# Reading a nanobody interface, substitution by substitution

The target is a DUF6888 domain-containing protein from Cyanophyceae, possibly a single domain of a longer chain.

Target sequence: MTNSPGYAYVRIEEKAINLTTAQAIKSVEVCQSLSNMLRDIYLFRFDPLTGNIYILASESIEIVINQNGEMKFV

The site lies mostly on strands, with neighboring loops contributing. It mixes hydrophobic and aromatic side chains with charges of both signs. The binder is a nanobody of 118 residues.

Starting design: EVQLVESGGGLVQPGGSLRLSCAASGYTSSIYVTGWYRQAPGKGREFVAAIDRDGVTAYADSVKGRFTISRDNSKNTVYLQMNSLRAEDTAVYYCAALVYYDDVTKYWGQGTQVTVSS

Backbone model:
Amino acid sequence: MTNSPGYAYVRIEEKAINLTTAQAIKSVEVCQSLSNMLRDIYLFRFDPLTGNIYILASESIEIVINQNGEMKFV
Amino acid sequence: EVQLVESGGGLVQPGGSLRLSCAASGYTSSIYVTGWYRQAPGKGREFVAAIDRDGVTAYADSVKGRFTISRDNSKNTVYLQMNSLRAEDTAVYYCAALVYYDDVTKYWGQGTQVTVSS
Repeated sequence: MTNSPGYAYVRIEEKAINLTTAQAIKSVEVCQSLSNMLRDIYLFRFDPLTGNIYILASESIEIVINQNGEMKFV
Repeated sequence: EVQLVESGGGLVQPGGSLRLSCAASGYTSSIYVTGWYRQAPGKGREFVAAIDRDGVTAYADSVKGRFTISRDNSKNTVYLQMNSLRAEDTAVYYCAALVYYDDVTKYWGQGTQVTVSS
């Protein structure tokens, strides 16, 4: 038997993540680019109040992706 | 509009501790990420730590395990607890906040000097 007979319930974030298709695609593109550049992703957060995705990565990279899938370095 | 005021900088010996504060005023409910950055003489400004609206935190590799970012929402203040300070941590420390309306705007404080020296 494995050491994982099932999951104990763990508190996880309960907020809805209402991504647009454009955001999801752009997020994958950005993550692939960061991976190809050997950058660590420190934060990857959807903010339901703004509808934005915030990505914080190593070498002081900060990116916002809006609901139209447009990215901006900040 | 958001205004940020840093405080708590100073001179400290290696191995010492300092606690920086970043007091925010104005449209503080519009802030969704607050971070600390630092700039040593002759160098570019670099990321140190961030805290998002939900209290999720992140750190640069060079400070992980030594620095802790936290927030007191009742005071609209974000803190940076800096422990085990090293000469390499000498810099002007800036607080910044990301605000989003139509576009992302980043507001900066004026900075507070941290000097780690024998």

Numbering runs sequentially along each chain, without an antibody scheme. All structures here are modeled, and every verdict on binding is a prediction drawn from them, not a measurement. Each variant is compared with the working design, the best so far.

## 1. G55D

Q: What does G55D, an added acid in CDR2, do?

A: It is predicted to be harmless, and the working design stays. Neither glycine nor aspartate holds a steady target contact, although neighboring binder D54 stops packing against target K15.

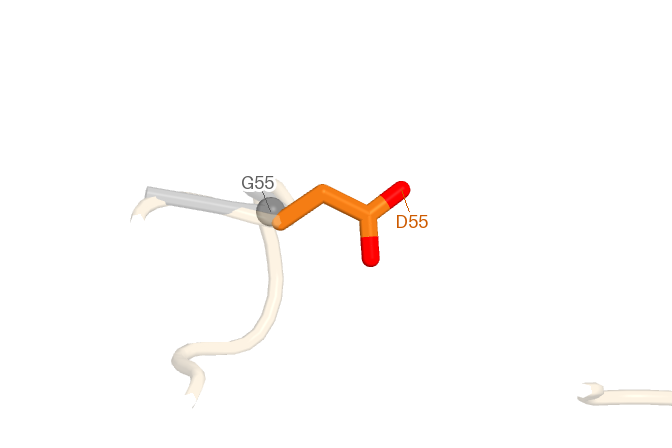
G55D has no target residue near enough to draw; close-ups show old side chains in gray, new ones in orange and target residues in blue. In every panel, a dashed line is a polar contact in that particular model; the discussion ignores those that don't recur across predictions.

## 2. V33S

Q: How does V33S in CDR1 fare?

A: It is predicted to diminish binding sharply and is set aside. The valine rests against target Y54, whereas the serine variant cannot be placed reliably. With the surrounding residues as they are, a small polar group may leave that ring poorly covered.

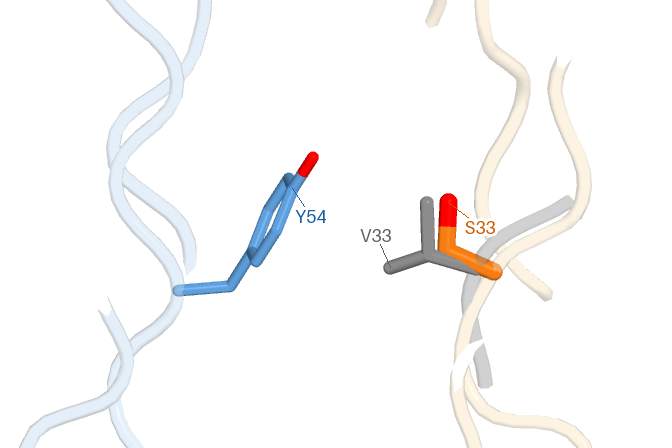
V33S, overlaid on the earlier pose, beside target Y54.

## 3. R53L

Q: What follows from R53L in CDR2?

A: The predicted effect is strongly negative. The arginine forms a salt bridge with target D47 and lies against target L49. Leucine offers hydrocarbon but no charge, which may explain why no dependable pose emerges.

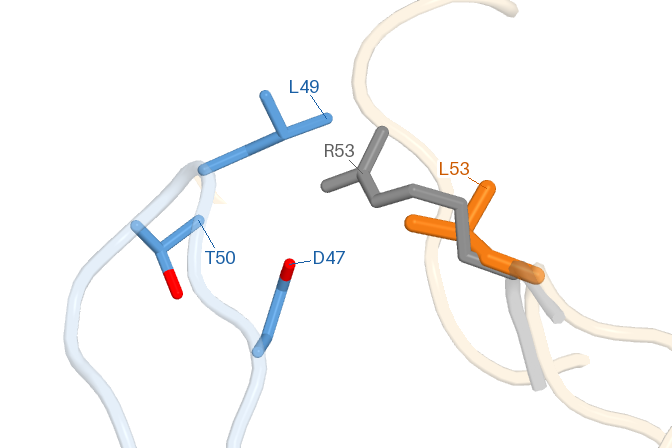
R53L with target D47, L49 and T50.

## 4. Y32W/Y59D/V104R

Q: What about Y32W/Y59D/V104R, spanning all three CDRs?

A: This is expected to hurt badly, and the pose becomes uncertain. Binder Y32 contacts target T50, binder Y59 grazes target Y42, and binder V104 sits against target V64 and V74 with a backbone hydrogen bond to target K72. Arginine may suit that hydrophobic spot poorly, but no substitution is isolated.

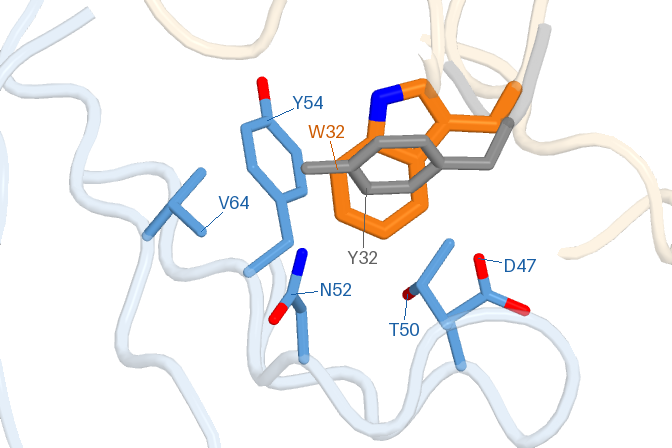
Y32W with target D47, T50, N52, Y54 and V64.

## 5. D52E

Q: Does lengthening a CDR2 acid with D52E matter?

A: Predicted binding is essentially unchanged, so aspartate stays. Both acids bridge to target R45, suggesting room for the extra methylene. Binder D54 loses its packing on target K15 but also its like-charge approach to target E13.

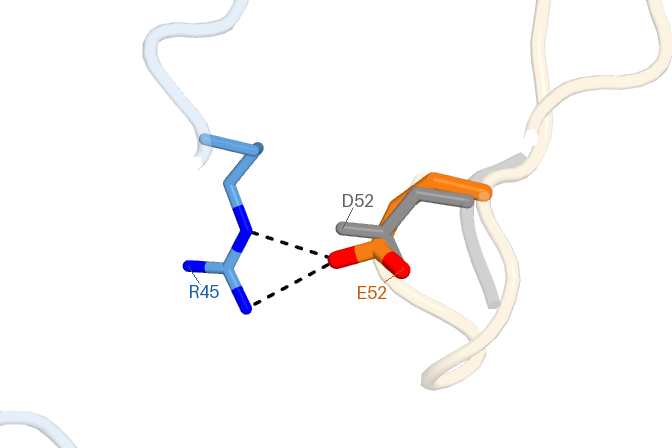
D52E beside target R45.

## 6. T57N/L98M/Y100I

Q: How does T57N/L98M/Y100I compare?

A: It is far inferior by the score, with no trustworthy placement. In CDR2, T57 only brushes target L43. In CDR3, L98 covers target Y54 and V74, while Y100 meets target T50 and N52. Reshaping both CDR3 side chains could spoil the fit, though the blame cannot be divided.

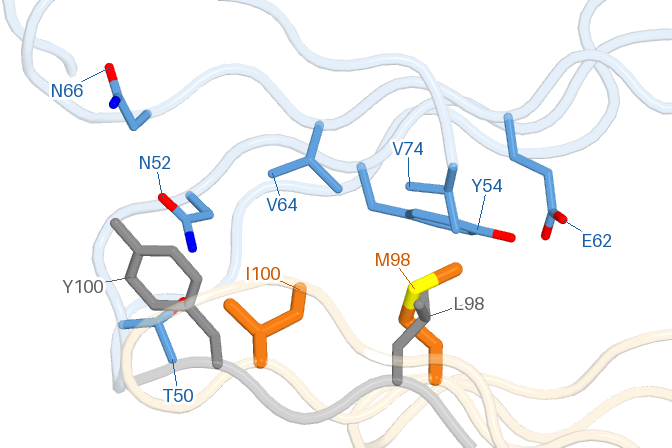
L98M and Y100I with target T50, N52, Y54, V64 and V74.

## 7. A50W/D54N/V104D

Q: What happens with A50W/D54N/V104D?

A: It is predicted to be very harmful, and the binder finds no settled position. In CDR2, tryptophan may crowd the space where A50 skims target L43 and L56, and asparagine lacks the charge D54 uses to bridge target K15 and R45. In CDR3, an acid replaces the valine facing target V64. Any of these could contribute.

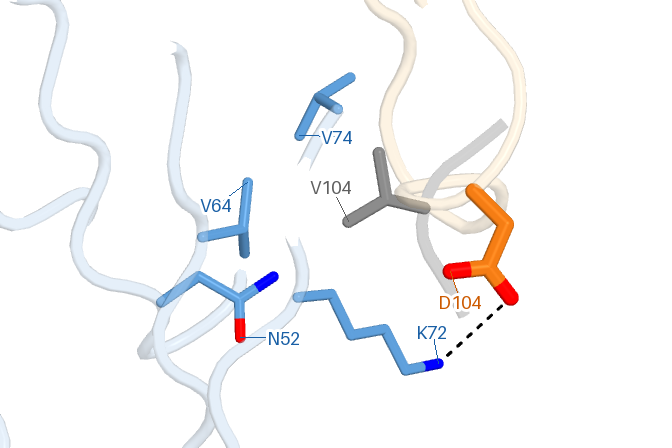
V104D with target N52, V64, K72 and V74.

## 8. Y100F/D103P/V104T

Q: How does CDR3 respond to Y100F/D103P/V104T?

A: The predicted effect is heavily negative, leaving the pose in doubt. The ring facing target T50 and N52 loses its hydroxyl. Proline removes the acid paired with target K72 and constrains the loop, while threonine brings polarity to the contact with target V64 and V74. Their separate effects are unresolved here.

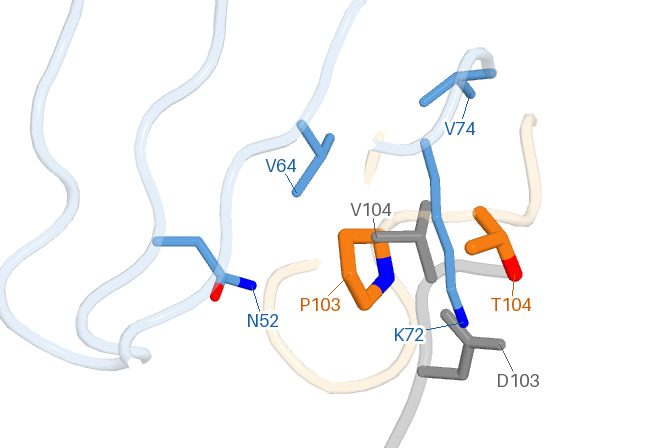
D103P and V104T with target N52, V64, K72 and V74.

## 9. D52G/A58Y/Y59T

Q: And D52G/A58Y/Y59T, all in CDR2?

A: Together they are expected to hurt greatly, and no reliable complex results. Glycine deletes the side chain bridging target R45, and threonine replaces a ring that scarcely reaches target Y42. Binder A58 fits against target Y42 and L43, where tyrosine may be too large, though that is untested alone.

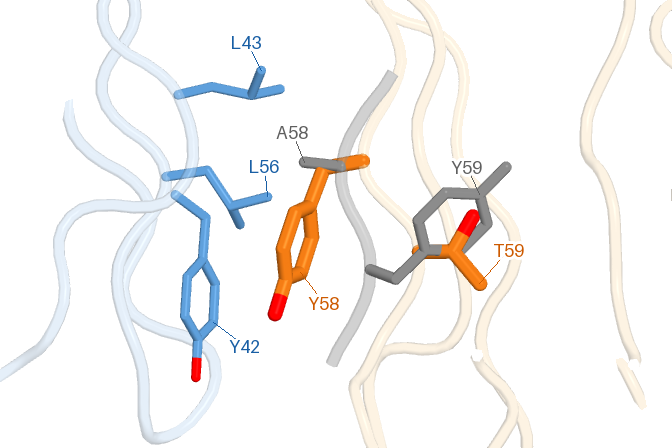
A58Y and Y59T with target Y42, L43 and L56.

## 10. V104I

Q: What does one more carbon do in CDR3, with V104I?

A: It is predicted to be harmless, without displacing the working design. Isoleucine keeps the contact with target V64 and the backbone hydrogen bond to target K72, but loses target V74. Similar branched, nonpolar chemistry appears sufficient.

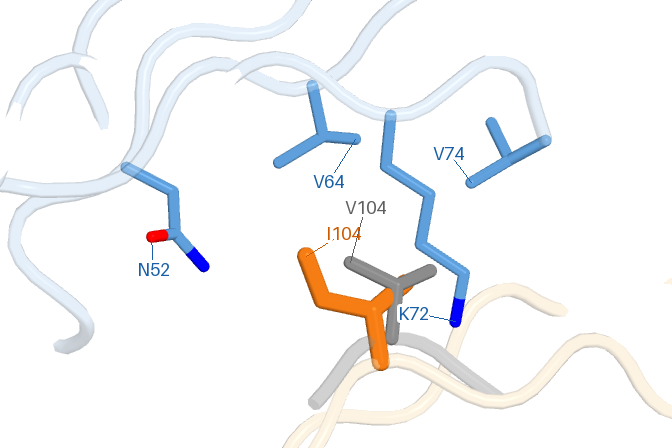
V104I with target N52, V64, K72 and V74.

## 11. Y100F

Q: What does Y100F in CDR3 do on its own?

A: It is predicted to boost binding and becomes the working design. Phenylalanine retains target T50 and N52 and adds target D47 and V64. Without the hydroxyl, the ring plausibly nestles more closely.

Elsewhere, binder Y32 gains target Y54. Binder D54 sheds both its packing on target K15 and its closeness to target E13, and binder V56 leaves target R45. The setback in variant 8 therefore probably involves the accompanying substitutions.

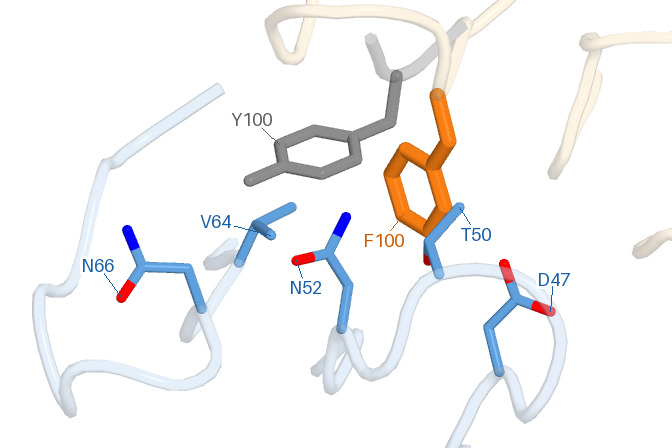
Y100F with target D47, T50, N52, V64 and N66.

## 12. R53V/T57L/A58D

Q: With F100 in place, how does R53V/T57L/A58D in CDR2 fare?

A: It is predicted to diminish binding severely, with no credible pose. Valine cannot bridge target D47, leucine enlarges a marginal contact with target L43, and aspartate puts charge against target Y42 and L43. The arginine's loss echoes variant 3 but may not be the only cause.

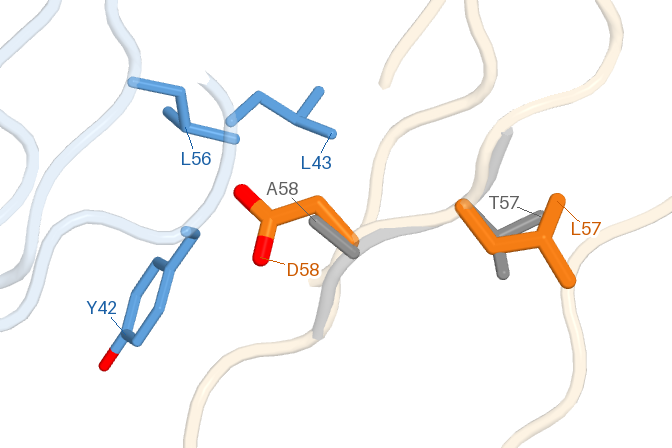
T57L and A58D, overlaid on the earlier pose, with target Y42, L43 and L56.

## 13. G55D

Q: What does G55D do in this background?

A: The predicted effect is neutral, and glycine stays. Once more, neither residue at this CDR2 position engages the target steadily, which probably explains the indifference.

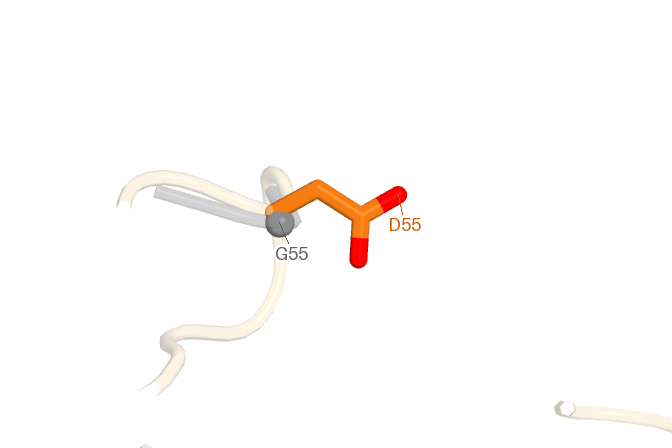
G55D, with no target residue within drawing range.

## 14. D52Q/R53K/A58T

Q: How does CDR2 take D52Q/R53K/A58T?

A: The variant is much inferior by the score, and it docks differently. The replaced residues' contacts with target R45, D47, L49, Y42 and L43 disappear. Binder Q52 and T58 instead hydrogen-bond to the backbone of target M71, packing on target M71 and E70 respectively, while binder K53 finds no steady partner. Keeping a positive charge is not enough in this combination.

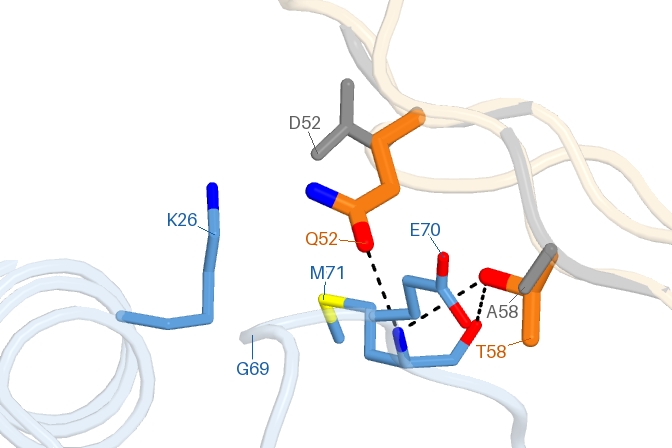
D52Q and A58T with target K26, G69, E70 and M71, the old binder overlaid on the variant's pose.

## 15. V56N/Y59W/F100T

Q: What comes of V56N/Y59W/F100T?

A: It is expected to hurt considerably, and placement is unreliable. In CDR2, a polar amide replaces the valine now against target L43, and a larger ring replaces the one grazing target Y42. In CDR3, threonine seems too small to span target D47, T50, N52 and V64, one possible cause among several.

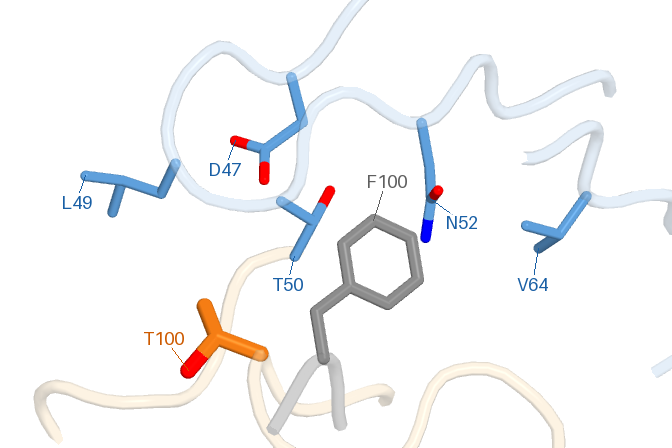
F100T with target D47, L49, T50, N52 and V64.

## 16. A58I/V104F/K106H

Q: What is the result of A58I/V104F/K106H?

A: The predicted effect is strongly negative, without a well-defined pose. Bulk increases in CDR2 against target Y42 and L43, and in CDR3 against target V64. Histidine, usually uncharged, is a doubtful replacement for the CDR3 lysine bridging target E62. Crowding and lost charge may both matter.

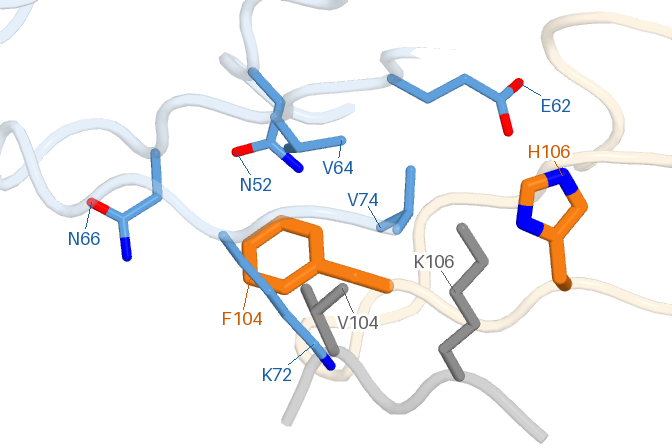
V104F and K106H with target E62, V64, K72 and V74.

## 17. Y32A/L98W/F100R

Q: Where does Y32A/L98W/F100R lead?

A: It is predicted to be highly harmful, and the binder's position is unresolved. Alanine strips the CDR1 ring from target D47 and Y54. In CDR3, tryptophan adds bulk against target Y54 and V74, and arginine replaces the ring reaching target V64. The combined changes probably disrupt packing across this patch.

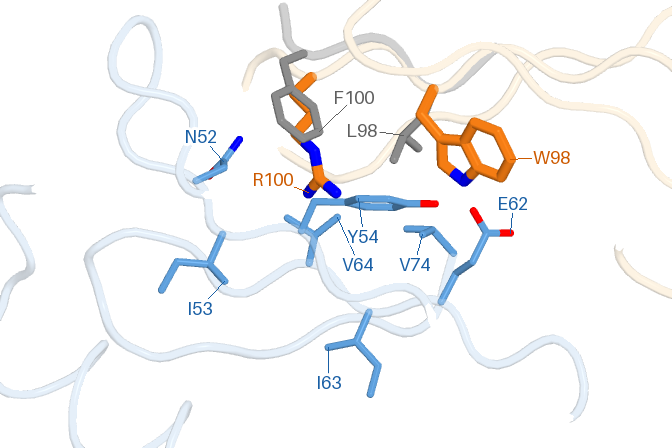
L98W and F100R, overlaid on the earlier pose, with target N52, Y54, E62, V64 and V74.

## 18. V33S/D52V/Y101R

Q: How does V33S/D52V/Y101R, again spanning the CDRs, compare?

A: It is predicted to be helpful and becomes the working design. Binder S33 only skims target Y54, but binder V52 now packs against that ring, giving up aspartate's bridge to target R45. Binder D54 still pairs with that arginine. Neither tyrosine nor arginine at binder position 101 makes steady contact.

Since V33S alone is harmful by prediction in variant 2, V52 may be taking over the valine's job. The background also differs by F100, however, and no single substitution can claim the gain.

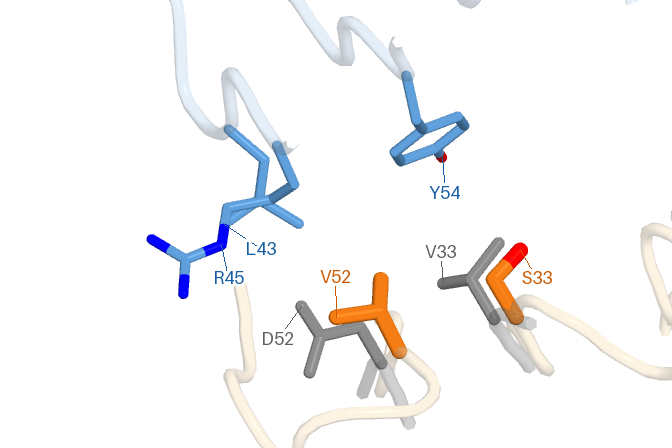
V33S and D52V with target L43, R45 and Y54.

## The resulting design

The best design carries V33S/D52V/Y100F/Y101R. It is far superior to the start by the score, and its interface is modeled with confidence.

Final design: EVQLVESGGGLVQPGGSLRLSCAASGYTSSIYSTGWYRQAPGKGREFVAAIVRDGVTAYADSVKGRFTISRDNSKNTVYLQMNSLRAEDTAVYYCAALVFRDDVTKYWGQGTQVTVSS

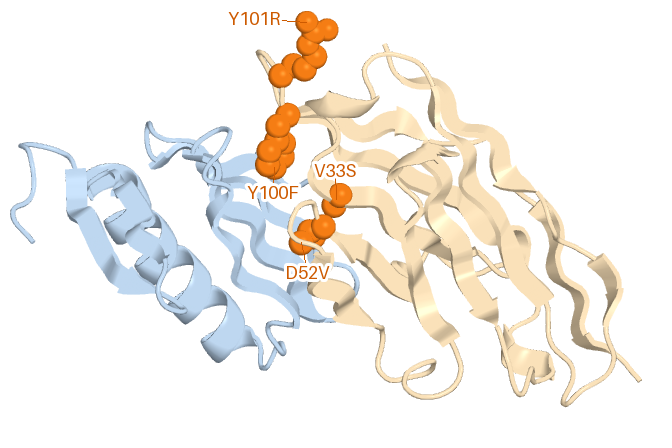
The whole final complex, target pale blue and binder pale orange, with side chains differing from the start as orange spheres.

## What this target wants

The predictions favor nonpolar cover for target Y54, V64 and V74, supplied by binder Y32, V52, L98, F100 and V104. Phenylalanine at binder position 100 is the one isolated improvement, and valine or isoleucine serves at 104. Binder position 33 appears to accept serine when valine at 52 covers target Y54.

They also favor complementary charges: binder R53 with target D47, binder D54 with target R45, binder D103 with target K72, and binder K106 with target E62. Only R53's charge is removed in isolation. In the framework, binder Y37 hydrogen-bonds to target E62 and binder F47 rests on target Y42, L56 and S60, though neither is varied.

The predictions argue against replacing binder R53 or leaving target Y54 poorly covered. More tentatively, since the evidence comes from combined substitutions, they disfavor bulk at binder positions 50, 58 and 98, loss of the ring at 100, and charged, polar or aromatic side chains at 104.